Substitutions in a minibinder against glucose-1-phosphate thymidylyltransferase

The target was glucose-1-phosphate thymidylyltransferase from Kryptobacter tengchongensis, possibly a single domain of it.

Target sequence: MFVGLTMGDHSKSGINLMFNTGTVVGVSCNIYGAGLPPKFIPSFSWGGAEDGFVTYRIDKAIEVAKRVMARRKVQFTEVDEKLFRKVFELTQEERERNGVKD

Starting binder sequence: GDEEEERYFAAAFDLARLFFRIAREEGIDPREALESARRFKGIGSVREFARRLVELGERRDAELRSFFESPEERARFRHFLIAIASNQ

This is the structural model for those sequences.
Amino acid sequence: MFVGLTMGDHSKSGINLMFNTGTVVGVSCNIYGAGLPPKFIPSFSWGGAEDGFVTYRIDKAIEVAKRVMARRKVQFTEVDEKLFRKVFELTQEERERNGVKD
Amino acid sequence: GDEEEERYFAAAFDLARLFFRIAREEGIDPREALESARRFKGIGSVREFARRLVELGERRDAELRSFFESPEERARFRHFLIAIASNQ
């Protein structure tokens, strides 16, 4: 059931999670739990269909991104961090419109 | 499949566009911003990344032009990608 799913960078989902056709997931999301998630999950969302979503804390998201990139033997630079933090800022209204809590 | 790859590159296109816009606003070297997007996507070279994005932007022009606030913004990003893809 992953046909039609678009996932942004550094997003993860639980094993065997099912998604609606055409679901879009933003950058740096952590999606888990049972149930069918909504068709749009904004960048920096943490949660799932049953619990709802909260904002993925930016400092934690960066820590995870650094760890993931280190496993790929890729340096996470100061420029990477600045860009990542700016995406977080630019997507705040999108999270608010879609019910993602702080 | 081909459709999965296109959706992957559509997301990569939007990320690169966002990073390019931020770089212009913040005085960051646009080449470093594209390199950052490349590293997030795990693509092996920035030239190949730029080439794939140019090709996608042309092939899916009607869909992807809507990512931009103006034709001028789109043209600047496209010209930038072409410069990188052609190794300057």

All structures and binding outcomes described here were computed, and none was measured.

1. Substituting A to I at position 10, in the binder's first helix, made the design more likely to bind, by the model. Neither side chain held a steady contact with the target. Elsewhere, binder F40 gained contact with target D80, while binder E32 drew back from target V79. The larger hydrophobic residue may have acted indirectly, but the contacts do not explain the gain. This variant became the running best.

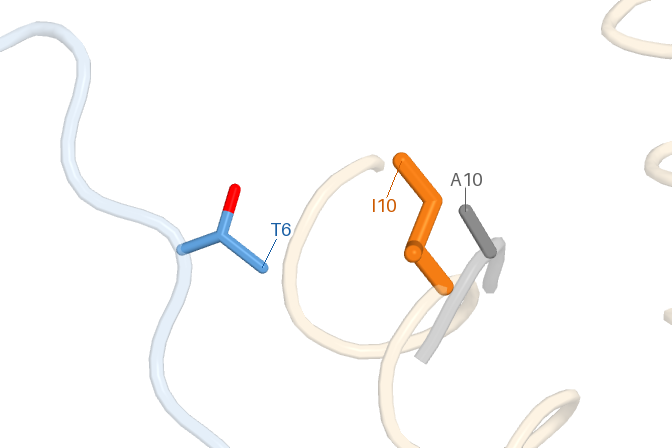
A to I at binder position 10 near target T6, with the old side chain gray, the new one orange and target residues blue, as in all close-ups. Only one of the repeated predictions is pictured each time, with dashes for its possible hydrogen bonds; the text goes by what most predictions agree on, which may be fewer bonds.

2. L to F at position 18 left predicted binding about the same. In the binder's first helix, leucine rested against target V87, and phenylalanine kept that contact while also reaching target T91. Either hydrophobic side chain seemed adequate here, and L18 was retained.

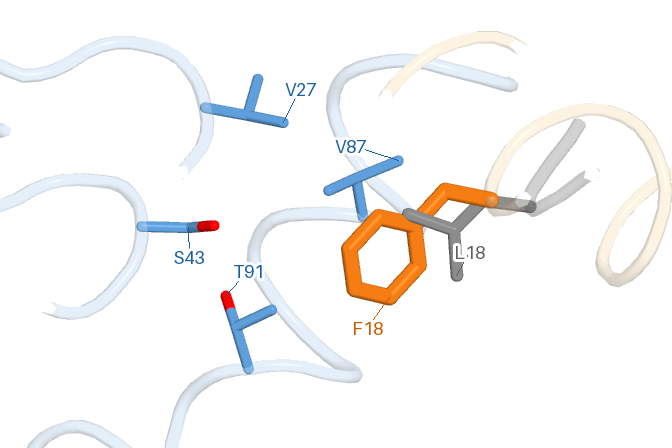
L to F at binder position 18, with target V27, S43, V87 and T91.

3. With K to R at position 41, in the second helix, the binder was predicted to bind more weakly. Lysine had only grazed target R72, whereas arginine lay against target D9 and formed a salt bridge with it. The contacts offer no clear reason for the loss, although an exposed ion pair often barely repays the cost of shedding water. The substitution was dropped.

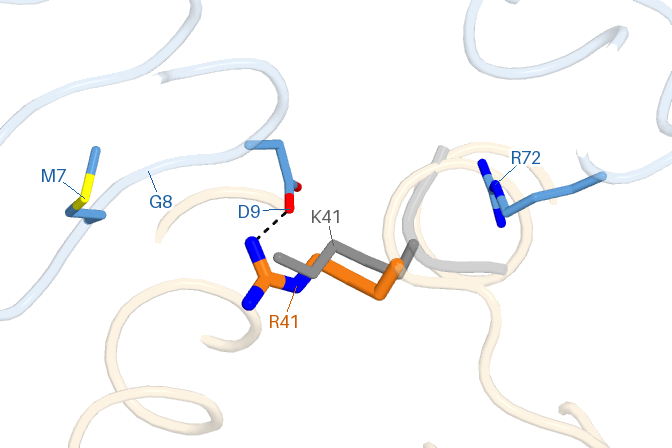
K to R at binder position 41, with target M7, G8, D9 and R72.

4. Together, R to T at position 7, F to Y at position 19 and R to H at position 21 had no appreciable predicted effect. All lay in the binder's first helix. T7 lost arginine's faint contact with target V3 and G4, and H21 newly brushed target L90. Y19 kept phenylalanine's contacts with target L83 and V87 but not F84. Binder A33 also gained target L83, and binder F40 lost target D80. Small gains and losses may have cancelled, and the running best stood.

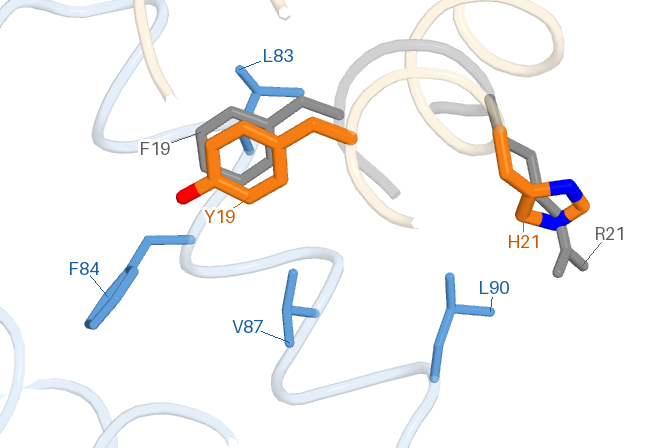
F to Y at binder position 19 and R to H at position 21, with target L83, F84, V87 and L90.

5. For F to M at position 19, the predicted effect was negative. Methionine still met target L83 and V87 but lost F84, as tyrosine had in a variant with no net penalty. This time the binder also shifted: its R7 and L15 gained target G22 and V87 respectively, but its F40 lost target M69, F76 and a backbone hydrogen bond to R72. A rigid ring at position 19 may have seated the binder better than a flexible chain. The variant was set aside.

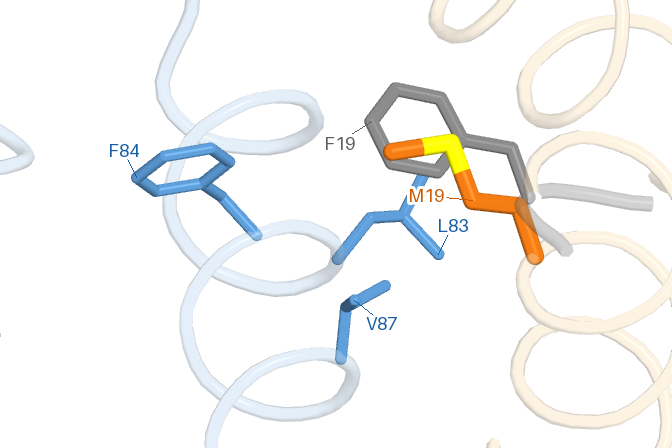
F to M at binder position 19, with target L83, F84 and V87.

6. A variant combining E to W at position 26, R to L at position 39 and F to D at position 40 was far less likely to bind, by the model. It could not be placed reliably on the target. Previously, E26 in the binder's first helix had formed a salt bridge with target K86. In the second helix, R39 had paired with target D80 and lain against V74, while F40 had contacted target M69, F76, D80 and F84; both made backbone hydrogen bonds to target R72. Removing the ion pairs and putting a charge into a largely hydrophobic site could each have hurt, but their shares could not be separated. None was kept.

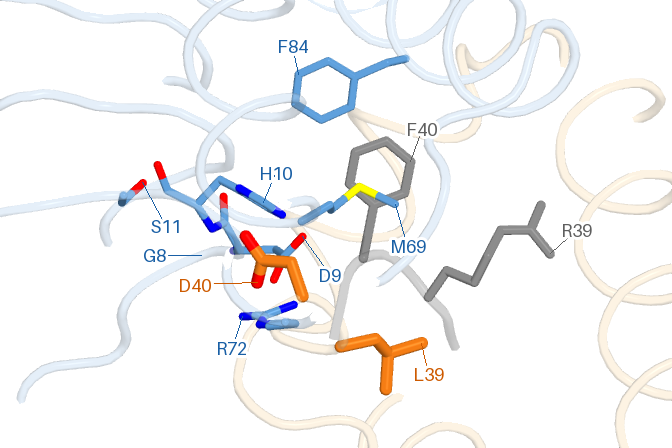
F to D at binder position 40 and R to L at position 39, laid onto the earlier design's pose, with target G8, D9, H10, S11, M69, R72 and F84.

7. After A to Y at position 23, the binder was predicted to bind much more weakly. The alanine, in the first helix, had only just reached target L83, and the tyrosine variant had no dependable bound arrangement. The ring probably lacked room, either against the target or within the binder, and A23 stayed.

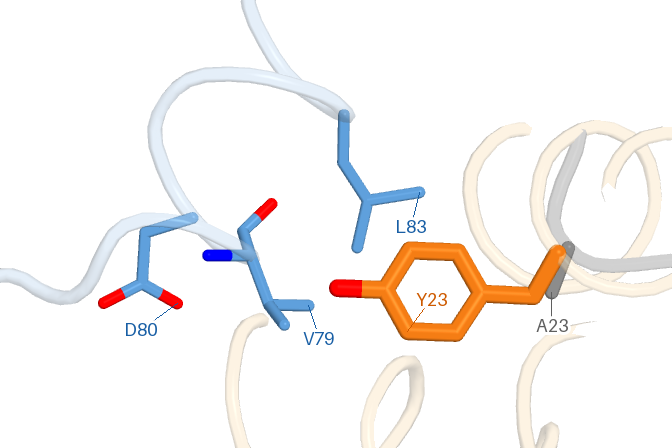
A to Y at binder position 23, laid onto the earlier design's pose, with target V79, D80 and L83.

8. The joint predicted effect of E to W at position 3, A to M at position 11 and R to L at position 21 was negative. None of the original first-helix residues had steady target contacts, and of the replacements only M11 made even a light one, with target M7. The added hydrophobic surface may have been left exposed to little benefit, but no single substitution could be blamed. The running best was unchanged.

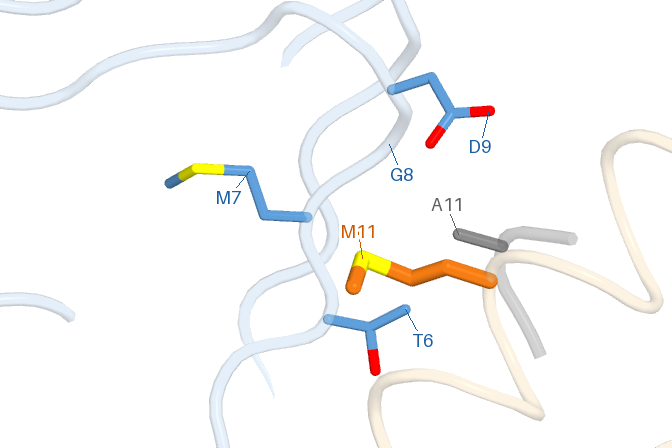
A to M at binder position 11, with target T6, M7, G8 and D9.

9. I to E at position 22 had a strongly negative predicted effect. From the binder's first helix, isoleucine had nestled among target L83, K86, V87 and L90; with glutamate, no reliable complex emerged. A carboxylate was presumably ill suited to this mostly nonpolar face, despite the nearby lysine. I22 was retained.

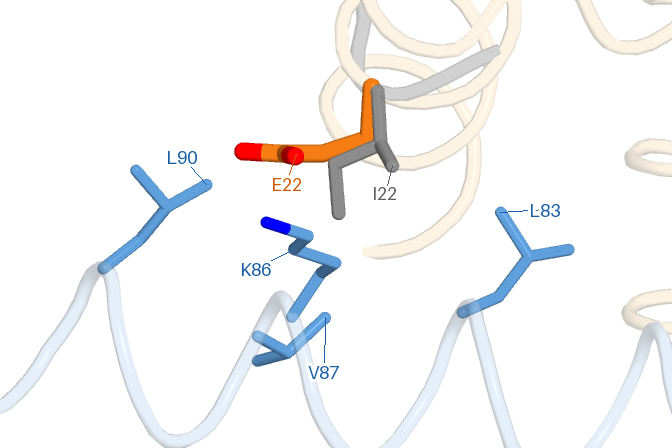
I to E at binder position 22, laid onto the earlier design's pose, with target L83, K86, V87 and L90.

10. A to V at position 23 made the design far less likely to bind, by the model. As with tyrosine, a binder whose alanine had lightly met target L83 could no longer be positioned with confidence. Valine is only modestly larger, though branched and less suited to a helix, so the two variants suggested very little spare room here. Alanine remained.

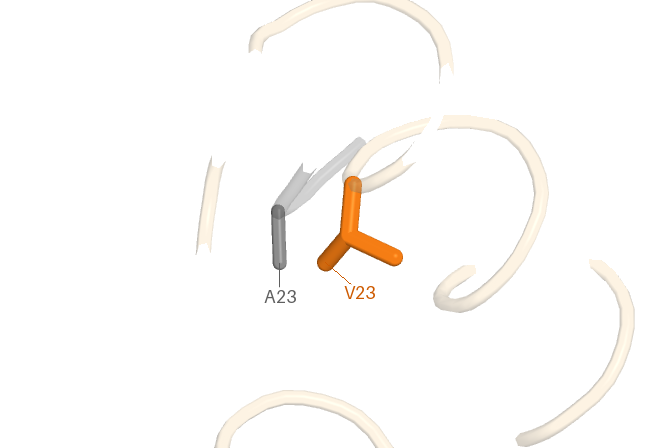
A to V at binder position 23, with no target residue near enough to be drawn.

11. Predicted binding was essentially unchanged by R to A at position 7. Arginine's glancing contacts with target V3 and G4 disappeared, as they had with threonine, and evidently mattered little in this pose. The running best kept R7.

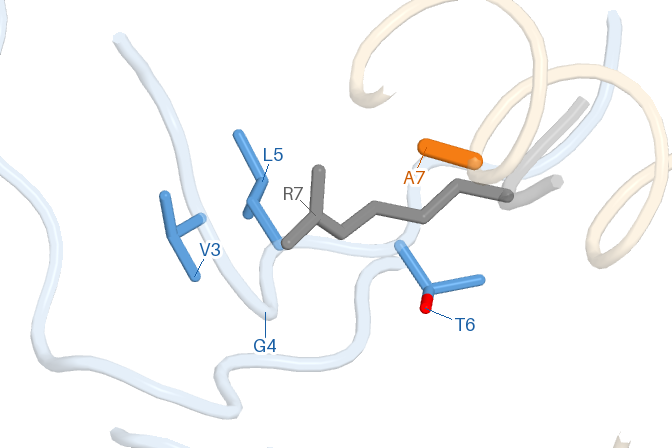
R to A at binder position 7, with target V3, G4, L5 and T6.

12. The variant with E to W at position 32 was predicted to bind far more weakly. Glutamate, in the binder's second helix, had been at the fringe of target V79, and tryptophan left the bound arrangement uncertain. So slight a contact does not account for the loss, although the bulky indole may have obstructed the approach to the target helix. The substitution was discarded.

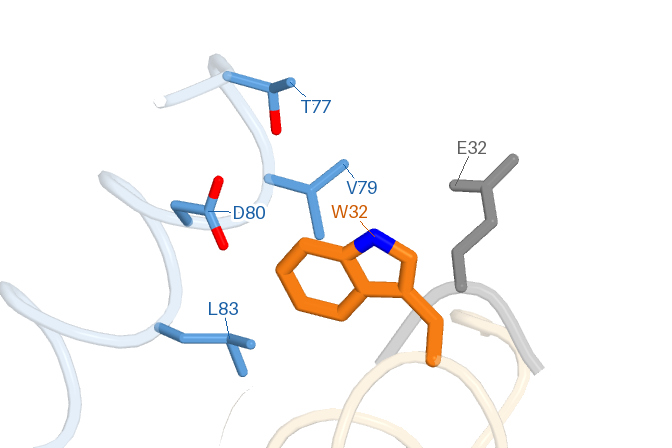
E to W at binder position 32, with target T77, V79, D80 and L83.

13. F to I at position 40 was roughly neutral, by the model. Isoleucine kept target M69 and the backbone hydrogen bond to R72, but exchanged target F76, D80 and F84 for D9 and H10. Binder R39 also gained a hydrogen bond to target T77. The site appeared to accept an aliphatic side chain as well as an aromatic one. F40 stayed in the running best.

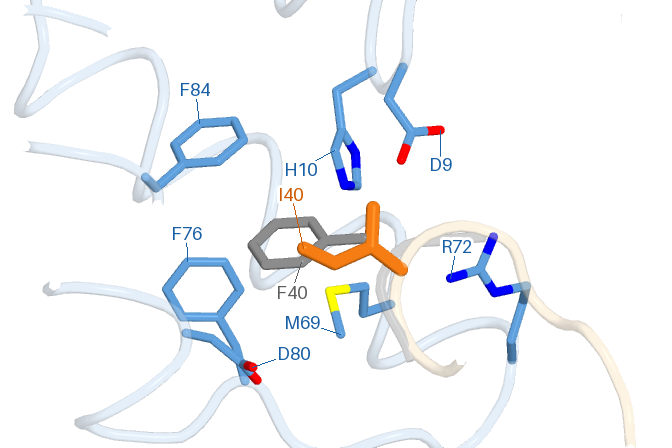
F to I at binder position 40, with target D9, H10, M69, R72, F76, D80 and F84.

14. With F to H at position 19, K to M at position 41 and I to G at position 43, the binder was predicted to bind more tightly. H19 kept target L83 but gave up F84 and V87. M41 skimmed target V27 as well as the R72 that lysine had grazed, and loop position 43 had no steady contact before or after. The binder shifted, bringing its R7 against target F19 and T23 and its I10 against target V24, while its F40 lost target D80. Closer engagement of these target loop residues may explain the gain, which could not be assigned to one substitution. All three entered the running best.

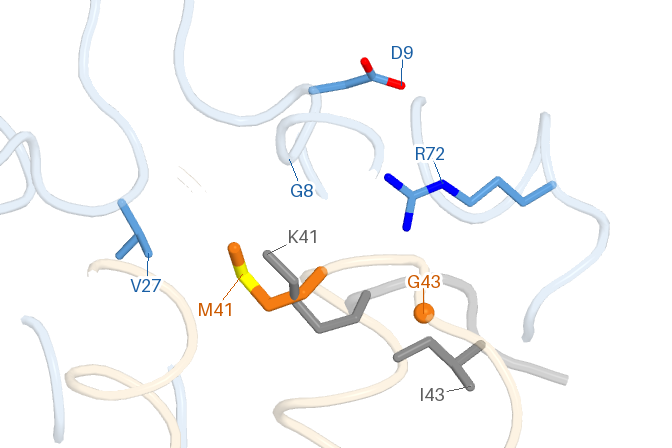
K to M at binder position 41 and I to G at position 43, with target G8, D9, V27 and R72.

15. S to Y at position 36 left the design much less likely to bind, by the model. The serine, in the second helix, had hydrogen-bonded to target D80, whereas the tyrosine variant gave no trustworthy complex. Tyrosine also has a hydroxyl, but carries it much farther out, on a ring that probably crowded the site. S36 was kept.

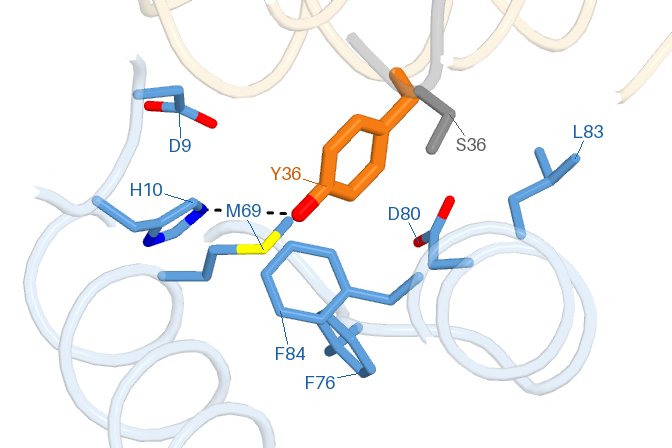
S to Y at binder position 36, with target D9, H10, M69, F76, D80, L83 and F84.

16. For G to D at position 44, the predicted effect was positive. This binder loop position lacked steady target contacts with either residue, so the contacts give no explanation. Aspartate may have restrained the loop beside G43 or improved the overall charge balance. The variant became the running best.

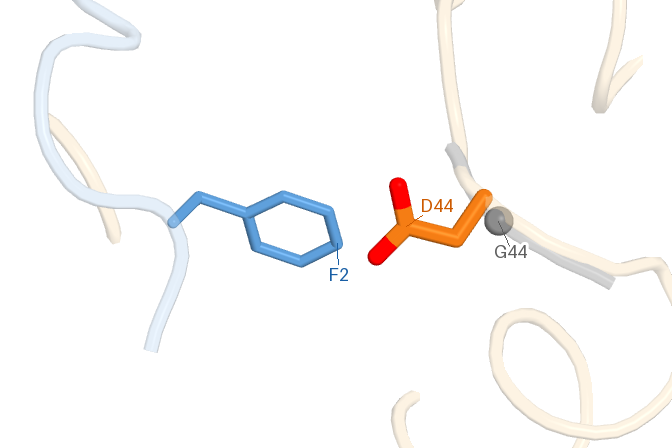
G to D at binder position 44, with target F2.

17. D to P at position 2 made little difference to predicted binding. Neither residue engaged the target steadily, although binder Y8 gained contact with target F2. Proline is often tolerated at the start of a helix, which may explain the indifference. It was not adopted.

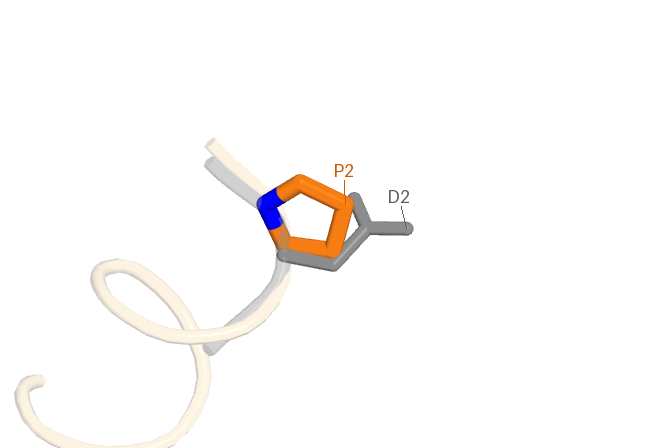
D to P at binder position 2, with no target residue near enough to be drawn.

The best design overall was variant 16, carrying A to I at position 10, F to H at 19, K to M at 41, I to G at 43 and G to D at 44. It was predicted to bind far more tightly than the starting binder, with a confidently modelled interface.

Final binder sequence: GDEEEERYFIAAFDLARLHFRIAREEGIDPREALESARRFMGGDSVREFARRLVELGERRDAELRSFFESPEERARFRHFLIAIASNQ

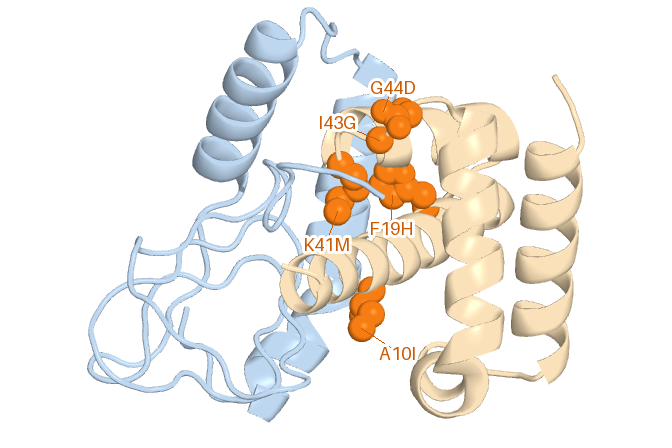
The whole final complex, with the target pale blue, the binder pale orange and the side chains that differ from the start as orange spheres.

Against this target, the predictions favored nonpolar cover for the helical face bearing L83, V87 and L90, supplied by binder I22 together with L15, L18, I28 and A33. Binder position 40 suited a hydrophobic residue, either phenylalanine or isoleucine; the final F40 met target H10, V27, A65 and F84. At binder position 19, designs with a ring fared better than the one with methionine. Polar partners bordered this core: binder E26 paired with target K82 and K86, and binder S36 and R39 with target D80, though E26 and R39 were never tested alone. In the final pose, binder R7 and I10 also reached the target loop around T23 and V24.

The predictions argued against a negative charge at binder position 22, enlargement of the alanine at 23, large aromatics at 32 or 36, and arginine at 41. Extra contacts alone did not ensure better predicted binding, and the favored isoleucine at 10 and aspartate at 44 had no steady target contact when introduced.